# Shaping a nanobody against a helical surface of VapC

The surface covered by this nanobody lay mainly along one helix of the bacterial ribonuclease VapC. Exposed isoleucines formed a hydrophobic patch there, bordered by hydroxyl groups, with a lysine toward one end and an aspartate toward the other. An adjoining strand and a tryptophan from another helix extended the patch.

Target sequence: MGLLLDSDVIIDHLNNKSDYLSSIVSISKEDLFISIINWSEIMYGIRKSKSPIKATKQFTSFIIDLDIKIFELDLKVADKFIDIKIDLEKKGTRLEDFDLIIASTAIVNNLTLITKNVKHFSRIPDIQIYPKITS

Starting nanobody sequence: QVQLQESGGGLVQPGGSLRLSCTASESGVLDHVAGWYRQISGKERELVARIRSALKSIDYSDSVKGRFTITRDNTKNTVYLQMNSLKRGDTAVYYCNAKVFEDFRVVDIWGQGTQVTVSS

Here is the predicted structure of the unmutated complex.
Amino acid sequence: MGLLLDSDVIIDHLNNKSDYLSSIVSISKEDLFISIINWSEIMYGIRKSKSPIKATKQFTSFIIDLDIKIFELDLKVADKFIDIKIDLEKKGTRLEDFDLIIASTAIVNNLTLITKNVKHFSRIPDIQIYPKITS
Amino acid sequence: QVQLQESGGGLVQPGGSLRLSCTASESGVLDHVAGWYRQISGKERELVARIRSALKSIDYSDSVKGRFTITRDNTKNTVYLQMNSLKRGDTAVYYCNAKVFEDFRVVDIWGQGTQVTVSS
């Protein structure tokens, strides 16, 4: 069992805007993951930043120190993404494709998602979302 | 290819000291995670000391804590292991290790190893 880190939680951590991720990592012994979408979103922001070399180094050190593994988009995840997208369309609910791929990565691989957008992702069936820090 | 070169191994008496050096062929290789492992004959390779830069921590195995000190000089692309109060049980091949992010994966880079022999 493991934790899938959404981009927003990582970005806030790297910008020193929150202790949320640090508190979870200190308590949990779960393996840590990101999806290929999360990597893409973070690297996009890094490459547009004022100091892309420095920011890349910070992100790389974060990945290495926490032994974060990156899930690629495979056919199982894509198949789940399609099912979820069609189901949500039938219900009149609209979520961005990237969020659906992140959620599908978590569901297929039995991961618990850590995100600041709990209400947003809670609309997706079968997703496990990490509880908020109580203290 | 990126290479790690160890030096400073040798024969030493119990209670003696050695300083191991490990130099990376390129800058930046030792910036994230760098450390020392050893392999005692007939056993699996084990951690001796490790620097983790993002966590700002240094890890030592219990068997060497208080006797060994790891340091790093990024201007020289070098990591050091100062080994004091050496015991016969410290006899091993010592390997330098770094972790880098290559091809979208965390990858270990290992040196070839340097023999440390503690014997009278």

Residues are numbered sequentially along each chain, not by an antibody scheme. At the start, the binder's CDR1 loop lay along the target helix from Lys57 to Asp65, CDR2 met it around Asp65, and CDR3 covered the target's Ile63, Ile64, Ile70 and Trp39. All structures and binding changes here were computed by a model rather than measured. Each candidate was made by substitution in the working design, the best binder up to that point, and was compared with it.

## The helix edge and the hydrophobic patch

Asp31 to Met, in CDR1, brought no predicted gain or loss in binding, so Asp31 stayed. The aspartate had formed a salt bridge with target Lys57, whereas methionine found no lasting partner. Exposed ion pairs compete with water, which may explain why this one seemed dispensable.

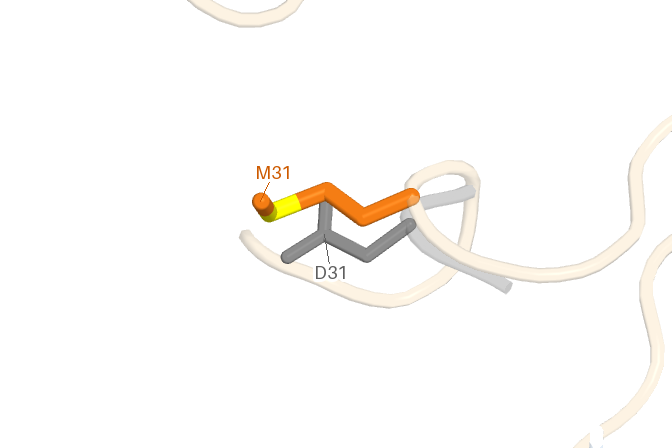
Asp31 to Met, with the old binder laid onto the new pose, the old side chain gray and the new one orange; target residues, blue in other close-ups, are too distant to appear. The close-ups each come from a single predicted structure, whose polar contacts are dashed; the discussion ignores those that don't recur across predictions.

Phe101 to Ala, in CDR3, seemed a weaker binder when modelled with the target, and was set aside. The ring had rested against target Thr60, Ile63, Ile64 and Ile70, and without it the binder could not be placed reliably. A methyl group probably buried too little of this largely nonpolar surface.

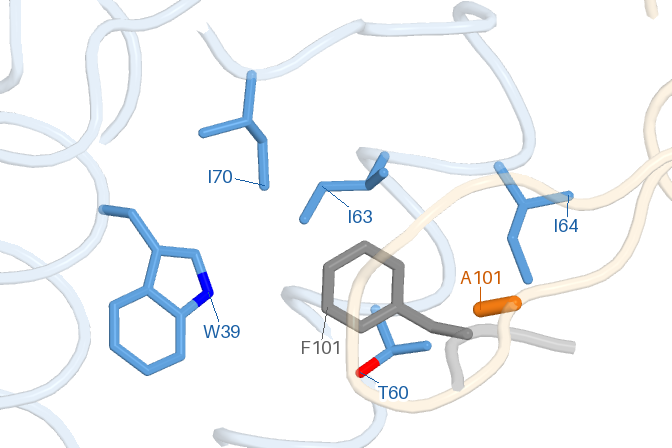
Phe101 to Ala, with target Trp39, Thr60, Ile63, Ile64 and Ile70.

Val106 to Ile, also in CDR3, was expected to bind more avidly than the working design, and replaced it. Isoleucine kept valine's contacts with target Ile63 and Ile64 and also reached Asp67, in the loop after the helix. One extra carbon apparently extended the packing while preserving the beta-branched shape.

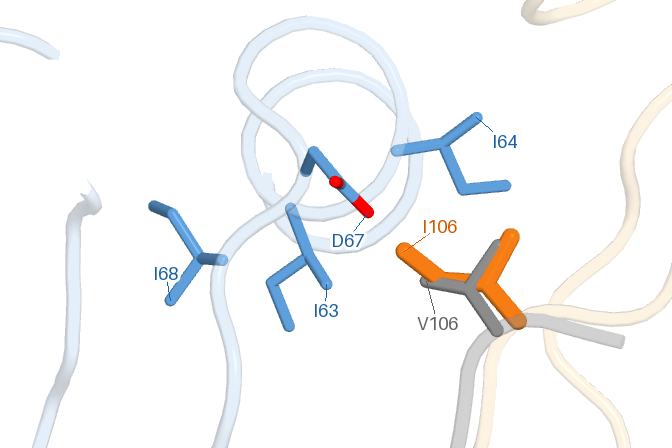
Val106 to Ile, with target Ile63, Ile64, Asp67 and Ile68.

## Around the target's Ser61

Ala54 to Trp in CDR2, together with Ile106 to Met, made the predicted association far weaker, and neither was kept. In the working design, Ala54 lay against target Ser61, Phe62 and Asp65, with a backbone hydrogen bond to Asp65, while Ile106 touched target Ile63, Ile64 and Asp67. The candidate had no dependable binding geometry. Tryptophan's bulk or methionine's flexibility could have been responsible, but their effects could not be separated.

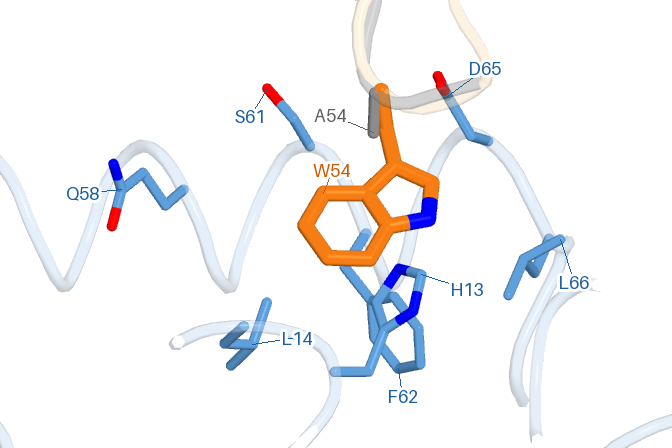
Ala54 to Trp, laid onto the earlier design's pose, with target residues including Ser61, Phe62 and Asp65.

His32 to Met, in CDR1, was one to drop, with far worse predicted binding. Histidine had lain against target Thr60, Ser61 and Ile64 and hydrogen-bonded to Ser61. With methionine, the binder's placement became uncertain. A flexible thioether presumably could not replace a flat ring that both packed and supplied a polar partner.

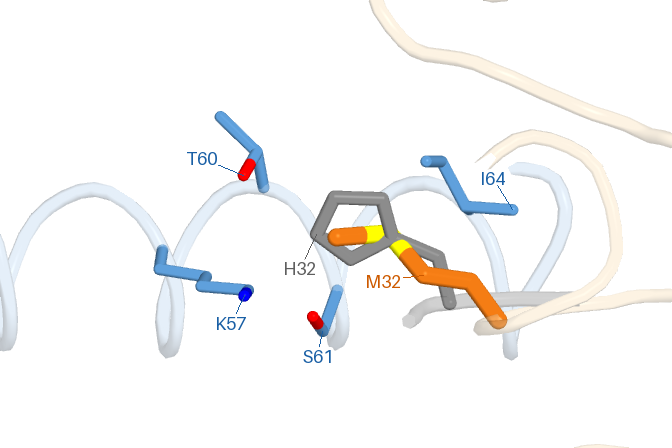
His32 to Met, with target Lys57, Thr60, Ser61 and Ile64.

Ala54 to Pro, modelled in the complex, appeared a far weaker binder and was discarded. No trustworthy arrangement replaced alanine's fit against target Ser61, Phe62 and Asp65. Proline lacks an amide hydrogen and restricts the backbone, so it may have broken the hydrogen bond to Asp65 or distorted CDR2.

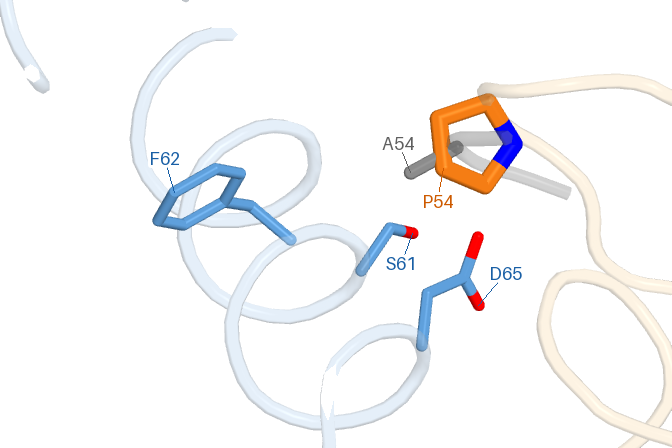
Ala54 to Pro, laid onto the earlier design's pose, with target Ser61, Phe62 and Asp65.

Ala54 to Phe was predicted to bind about as well as the working design, which kept its alanine. Phenylalanine preserved the existing contacts, including the backbone bond to target Asp65, and also reached target His13 and Leu14. The position could therefore accept a large ring, although touching more surface brought no evident benefit. Set beside proline, this suggested that the backbone mattered more here than side-chain size.

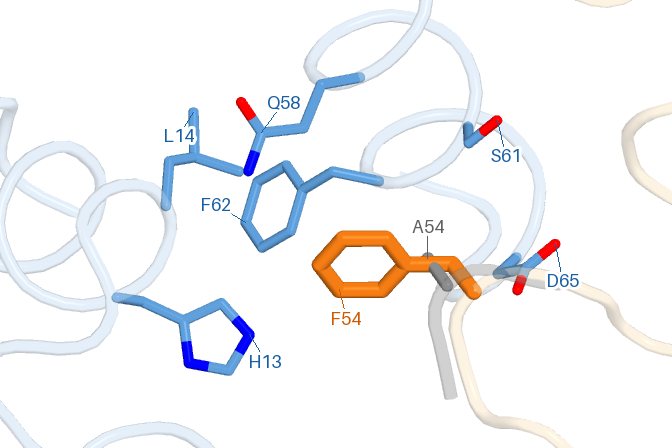
Ala54 to Phe, with target His13, Leu14, Gln58, Ser61, Phe62 and Asp65.

## Beside the target's Trp39

With Phe104 to Leu, in CDR3, the computed association was stronger, and this candidate became the working design. Phenylalanine had touched only target Trp39. Leucine held that contact and added target Ile70, on the strand, and Glu72 beyond it. Its smaller, branched side chain may have settled between helix and strand more easily than a rigid ring.

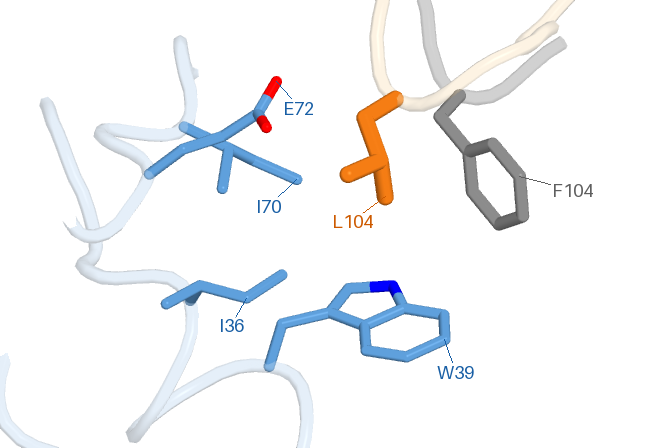
Phe104 to Leu, with target Ile36, Trp39, Ile70 and Glu72.

## Around the target's Asp65

Arg52 to Asn in CDR2, paired with Val100 to Trp in CDR3, was dropped for far worse predicted binding. Arg52 had leaned on target Asp65, and Val100 had only grazed target Ile64. The new complex was too uncertain to interpret. Shortening one side chain might have removed packing, and enlarging the other might have disturbed CDR3, but neither substitution was tested alone.

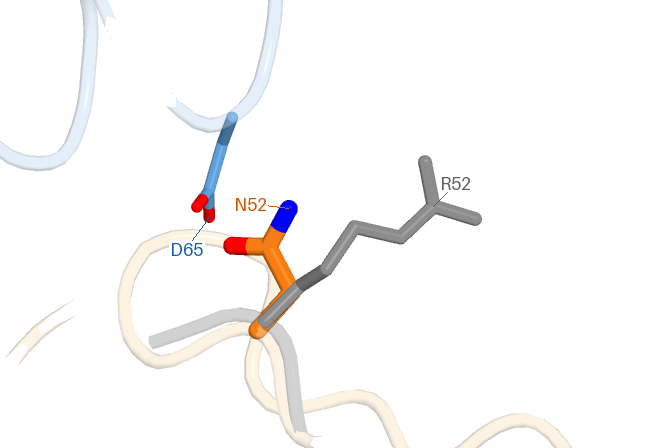
Arg52 to Asn, laid onto the earlier design's pose, with target Asp65.

Ser53 to Ile, in CDR2, looked a far weaker binder in the modelled complex and was not adopted. Serine's backbone had hydrogen-bonded to target Asp65, whereas isoleucine made no persistent contact. The binder's Val33 and Arg52 also lost Asp65, and its Leu104 lost target Glu72. Such scattered losses suggested that, in these surroundings, the larger side chain displaced the loops.

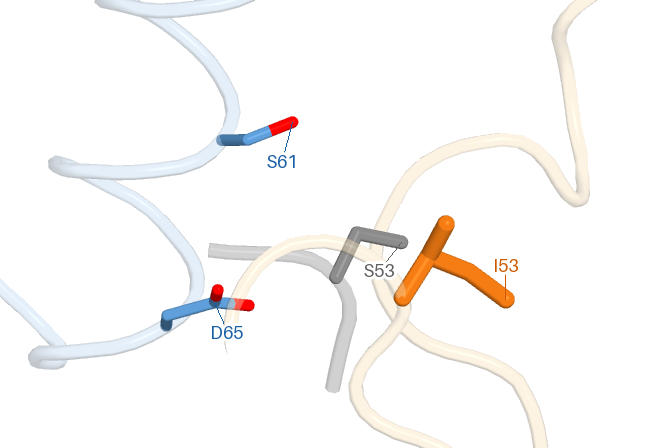
Ser53 to Ile, with target Ser61 and Asp65.

Gly28 to Asn in CDR1, combined with Arg52 to Leu, was expected to bind more avidly, and both substitutions were carried forward. Position 28 had no stable contact with the target before or after. Leu52 lay against target Asp65 as arginine had, and the binder's Ala54 regained a contact with target Phe62 that had lapsed. A positive charge at position 52 thus seemed unnecessary despite the nearby aspartate, although the gain could be credited only to the pair.

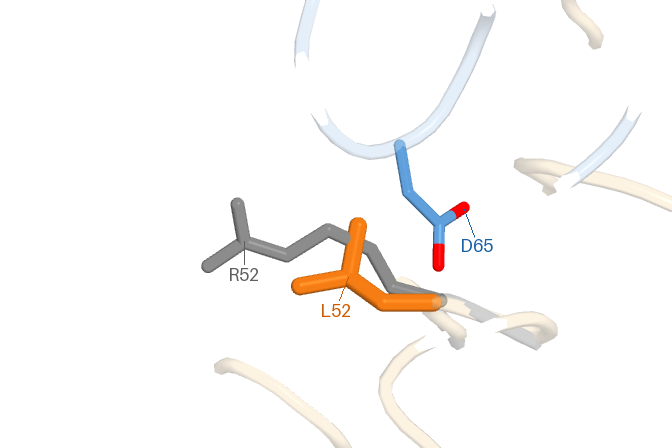
Arg52 to Leu, with target Asp65.

When Ser53 to Ile was tried on this new working design, the predicted association was weaker, and serine stayed. This time isoleucine kept the backbone bond to target Asp65 and touched target Ser61, while the binder's Asp31 lost its packing against target Lys57. The surviving hydrogen bond may explain the milder penalty. The contacts did not readily explain the penalty itself, since Asp31 had earlier seemed dispensable.

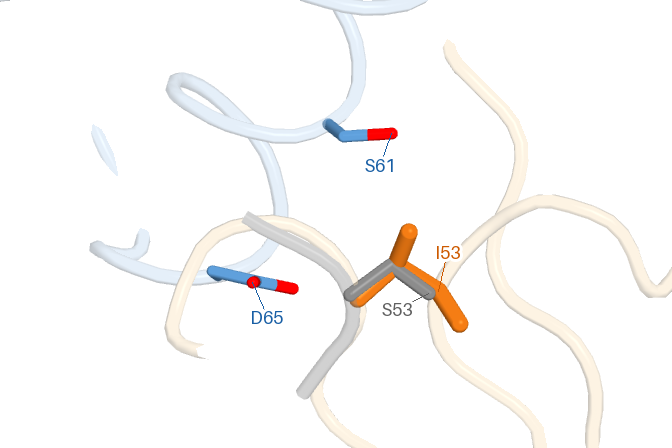
Ser53 to Ile, shown beside target Ser61 and Asp65.

Val33 to Ala in CDR1, together with Ser53 to Ile, was a keeper: predicted binding improved, and both entered the working design. Valine had pressed against target Ile64 and Asp65, which alanine only brushed. Ile53 again touched target Ser61 and kept its backbone bond to Asp65, while the binder's Phe101 lost target Ile64.

This candidate differed from the preceding one only at position 33, so alanine turned a loss into a gain when Ile53 was present. One plausible reading is that trimming CDR1 made room for a larger residue in CDR2. Whether Ala33 would have helped alongside Ser53 was not tested.

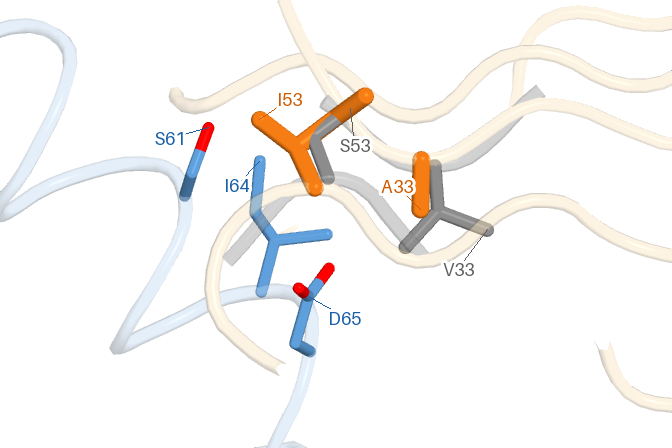
Val33 to Ala and Ser53 to Ile, with target Ser61, Ile64 and Asp65.

## The loops surrounding the target's Ile64

Ala33 to Ile seemed a weaker binder when modelled with the target, so alanine remained. Though larger, isoleucine lost even the light contact with target Ile64 and Asp65. The binder's Phe101 recovered Ile64, but its His32 lost packing against target Lys57 and Thr60, along with the hydrogen bond to Ser61. Bulk at position 33 probably pushed the neighbouring histidine out of place.

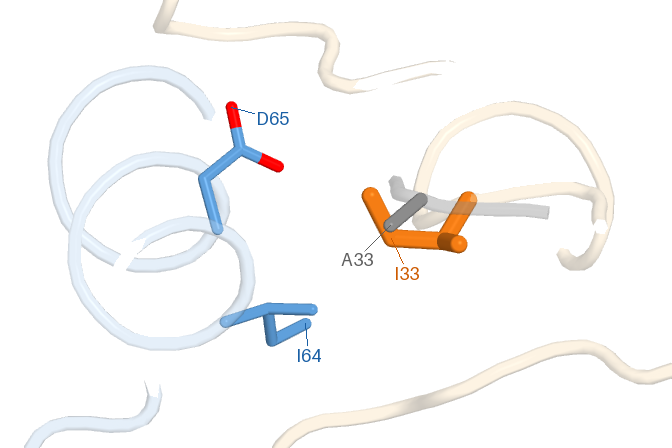
Ala33 to Ile, with target Ile64 and Asp65.

Leu52 to Ser with Ile106 to Leu was predicted to bind far less avidly, and was rejected. Leu52 had covered target Asp65, and Ile106 had met target Ile63, Ile64 and Asp67, but the candidate found no convincing position on the target. Serine offers less packing surface, and leucine branches at a different carbon from isoleucine. Either difference, or both, could have mattered.

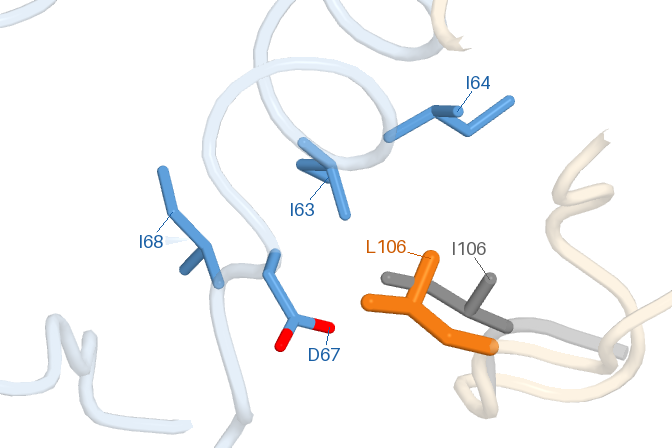
Ile106 to Leu, with target Ile63, Ile64, Asp67 and Ile68.

With Ala33 to Lys and Phe101 to Trp, the computed association was far weaker, and the working design stood. Lysine made fuller contact than alanine with target Ile64 and Asp65, hydrogen-bonded to the Ile64 backbone and formed a salt bridge with target Asp67. Trp101, however, kept only target Thr60, giving up Ile63 and Ile70. The binder's Leu104 also lost target Ile70, and its Ile106 lost target Ile63 and Asp67. Whichever substitution caused this, the new polar bonds apparently could not compensate for loosened hydrophobic packing across CDR3.

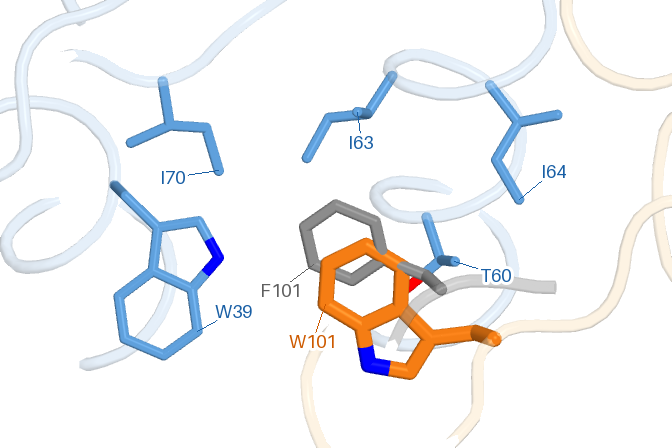
Phe101 to Trp, with target Trp39, Thr60, Ile63, Ile64 and Ile70.

Ala33 to Leu was dropped, as it was predicted to bind worse. Alanine's glancing contacts with target Ile64 and Asp65 disappeared. The binder's His32 lost target Lys57 and its hydrogen bond to Ser61, and its Ala54 lost packing against target Asp65. The resemblance to the isoleucine result pointed to size, more than branching, as the likely difficulty.

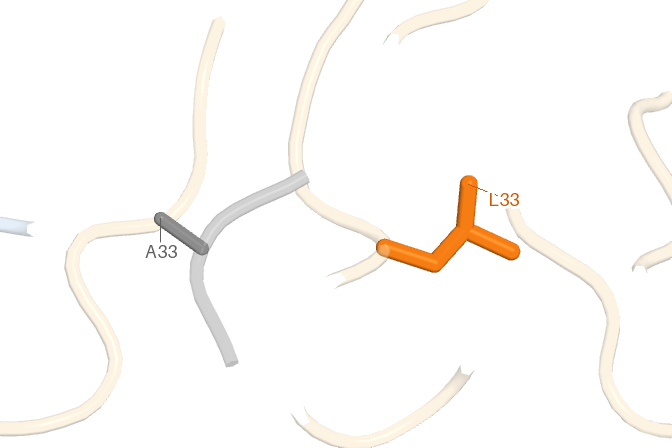
Ala33 to Leu, with the old binder laid onto the new pose and no target residue near enough to be drawn.

## The interface as a whole

The best design overall carried Gly28 to Asn, Val33 to Ala, Arg52 to Leu, Ser53 to Ile, Phe104 to Leu and Val106 to Ile. It was predicted to bind far better than the starting nanobody, and its interface was modelled with confidence.

Final nanobody sequence: QVQLQESGGGLVQPGGSLRLSCTASESNVLDHAAGWYRQISGKERELVARILIALKSIDYSDSVKGRFTITRDNTKNTVYLQMNSLKRGDTAVYYCNAKVFEDLRIVDIWGQGTQVTVSS

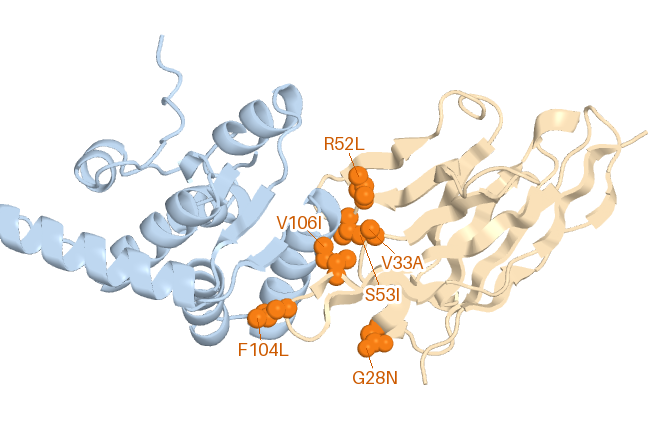
The whole final complex, with the target pale blue, the binder pale orange and the side chains that differ from the start as orange spheres.

The predictions favored closely fitting hydrophobic side chains in CDR3: Phe101 over target Thr60, Ile63 and Ile70, Leu104 against target Ile36, Trp39 and Ile70, and Ile106 against target Ile63, Ile64 and Asp67. In CDR2, they favored backbone hydrogen bonds from positions 53 to 55 to target Asp65, with Leu52 alongside and either alanine or phenylalanine at position 54. In CDR1, they favored His32 bonded to target Ser61 and, in the presence of Ile53, a small residue at position 33. The salt bridge from the binder's Asp31 appeared optional.

The predictions argued against proline at binder position 54, methionine in place of His32, removal of the Phe101 ring, and bulk at position 33 combined with Ile53. Overall, they favored side chains that fitted together while preserving the hydrophobic packing and the hydrogen bonds to the helix, and added contacts alone did not ensure a gain.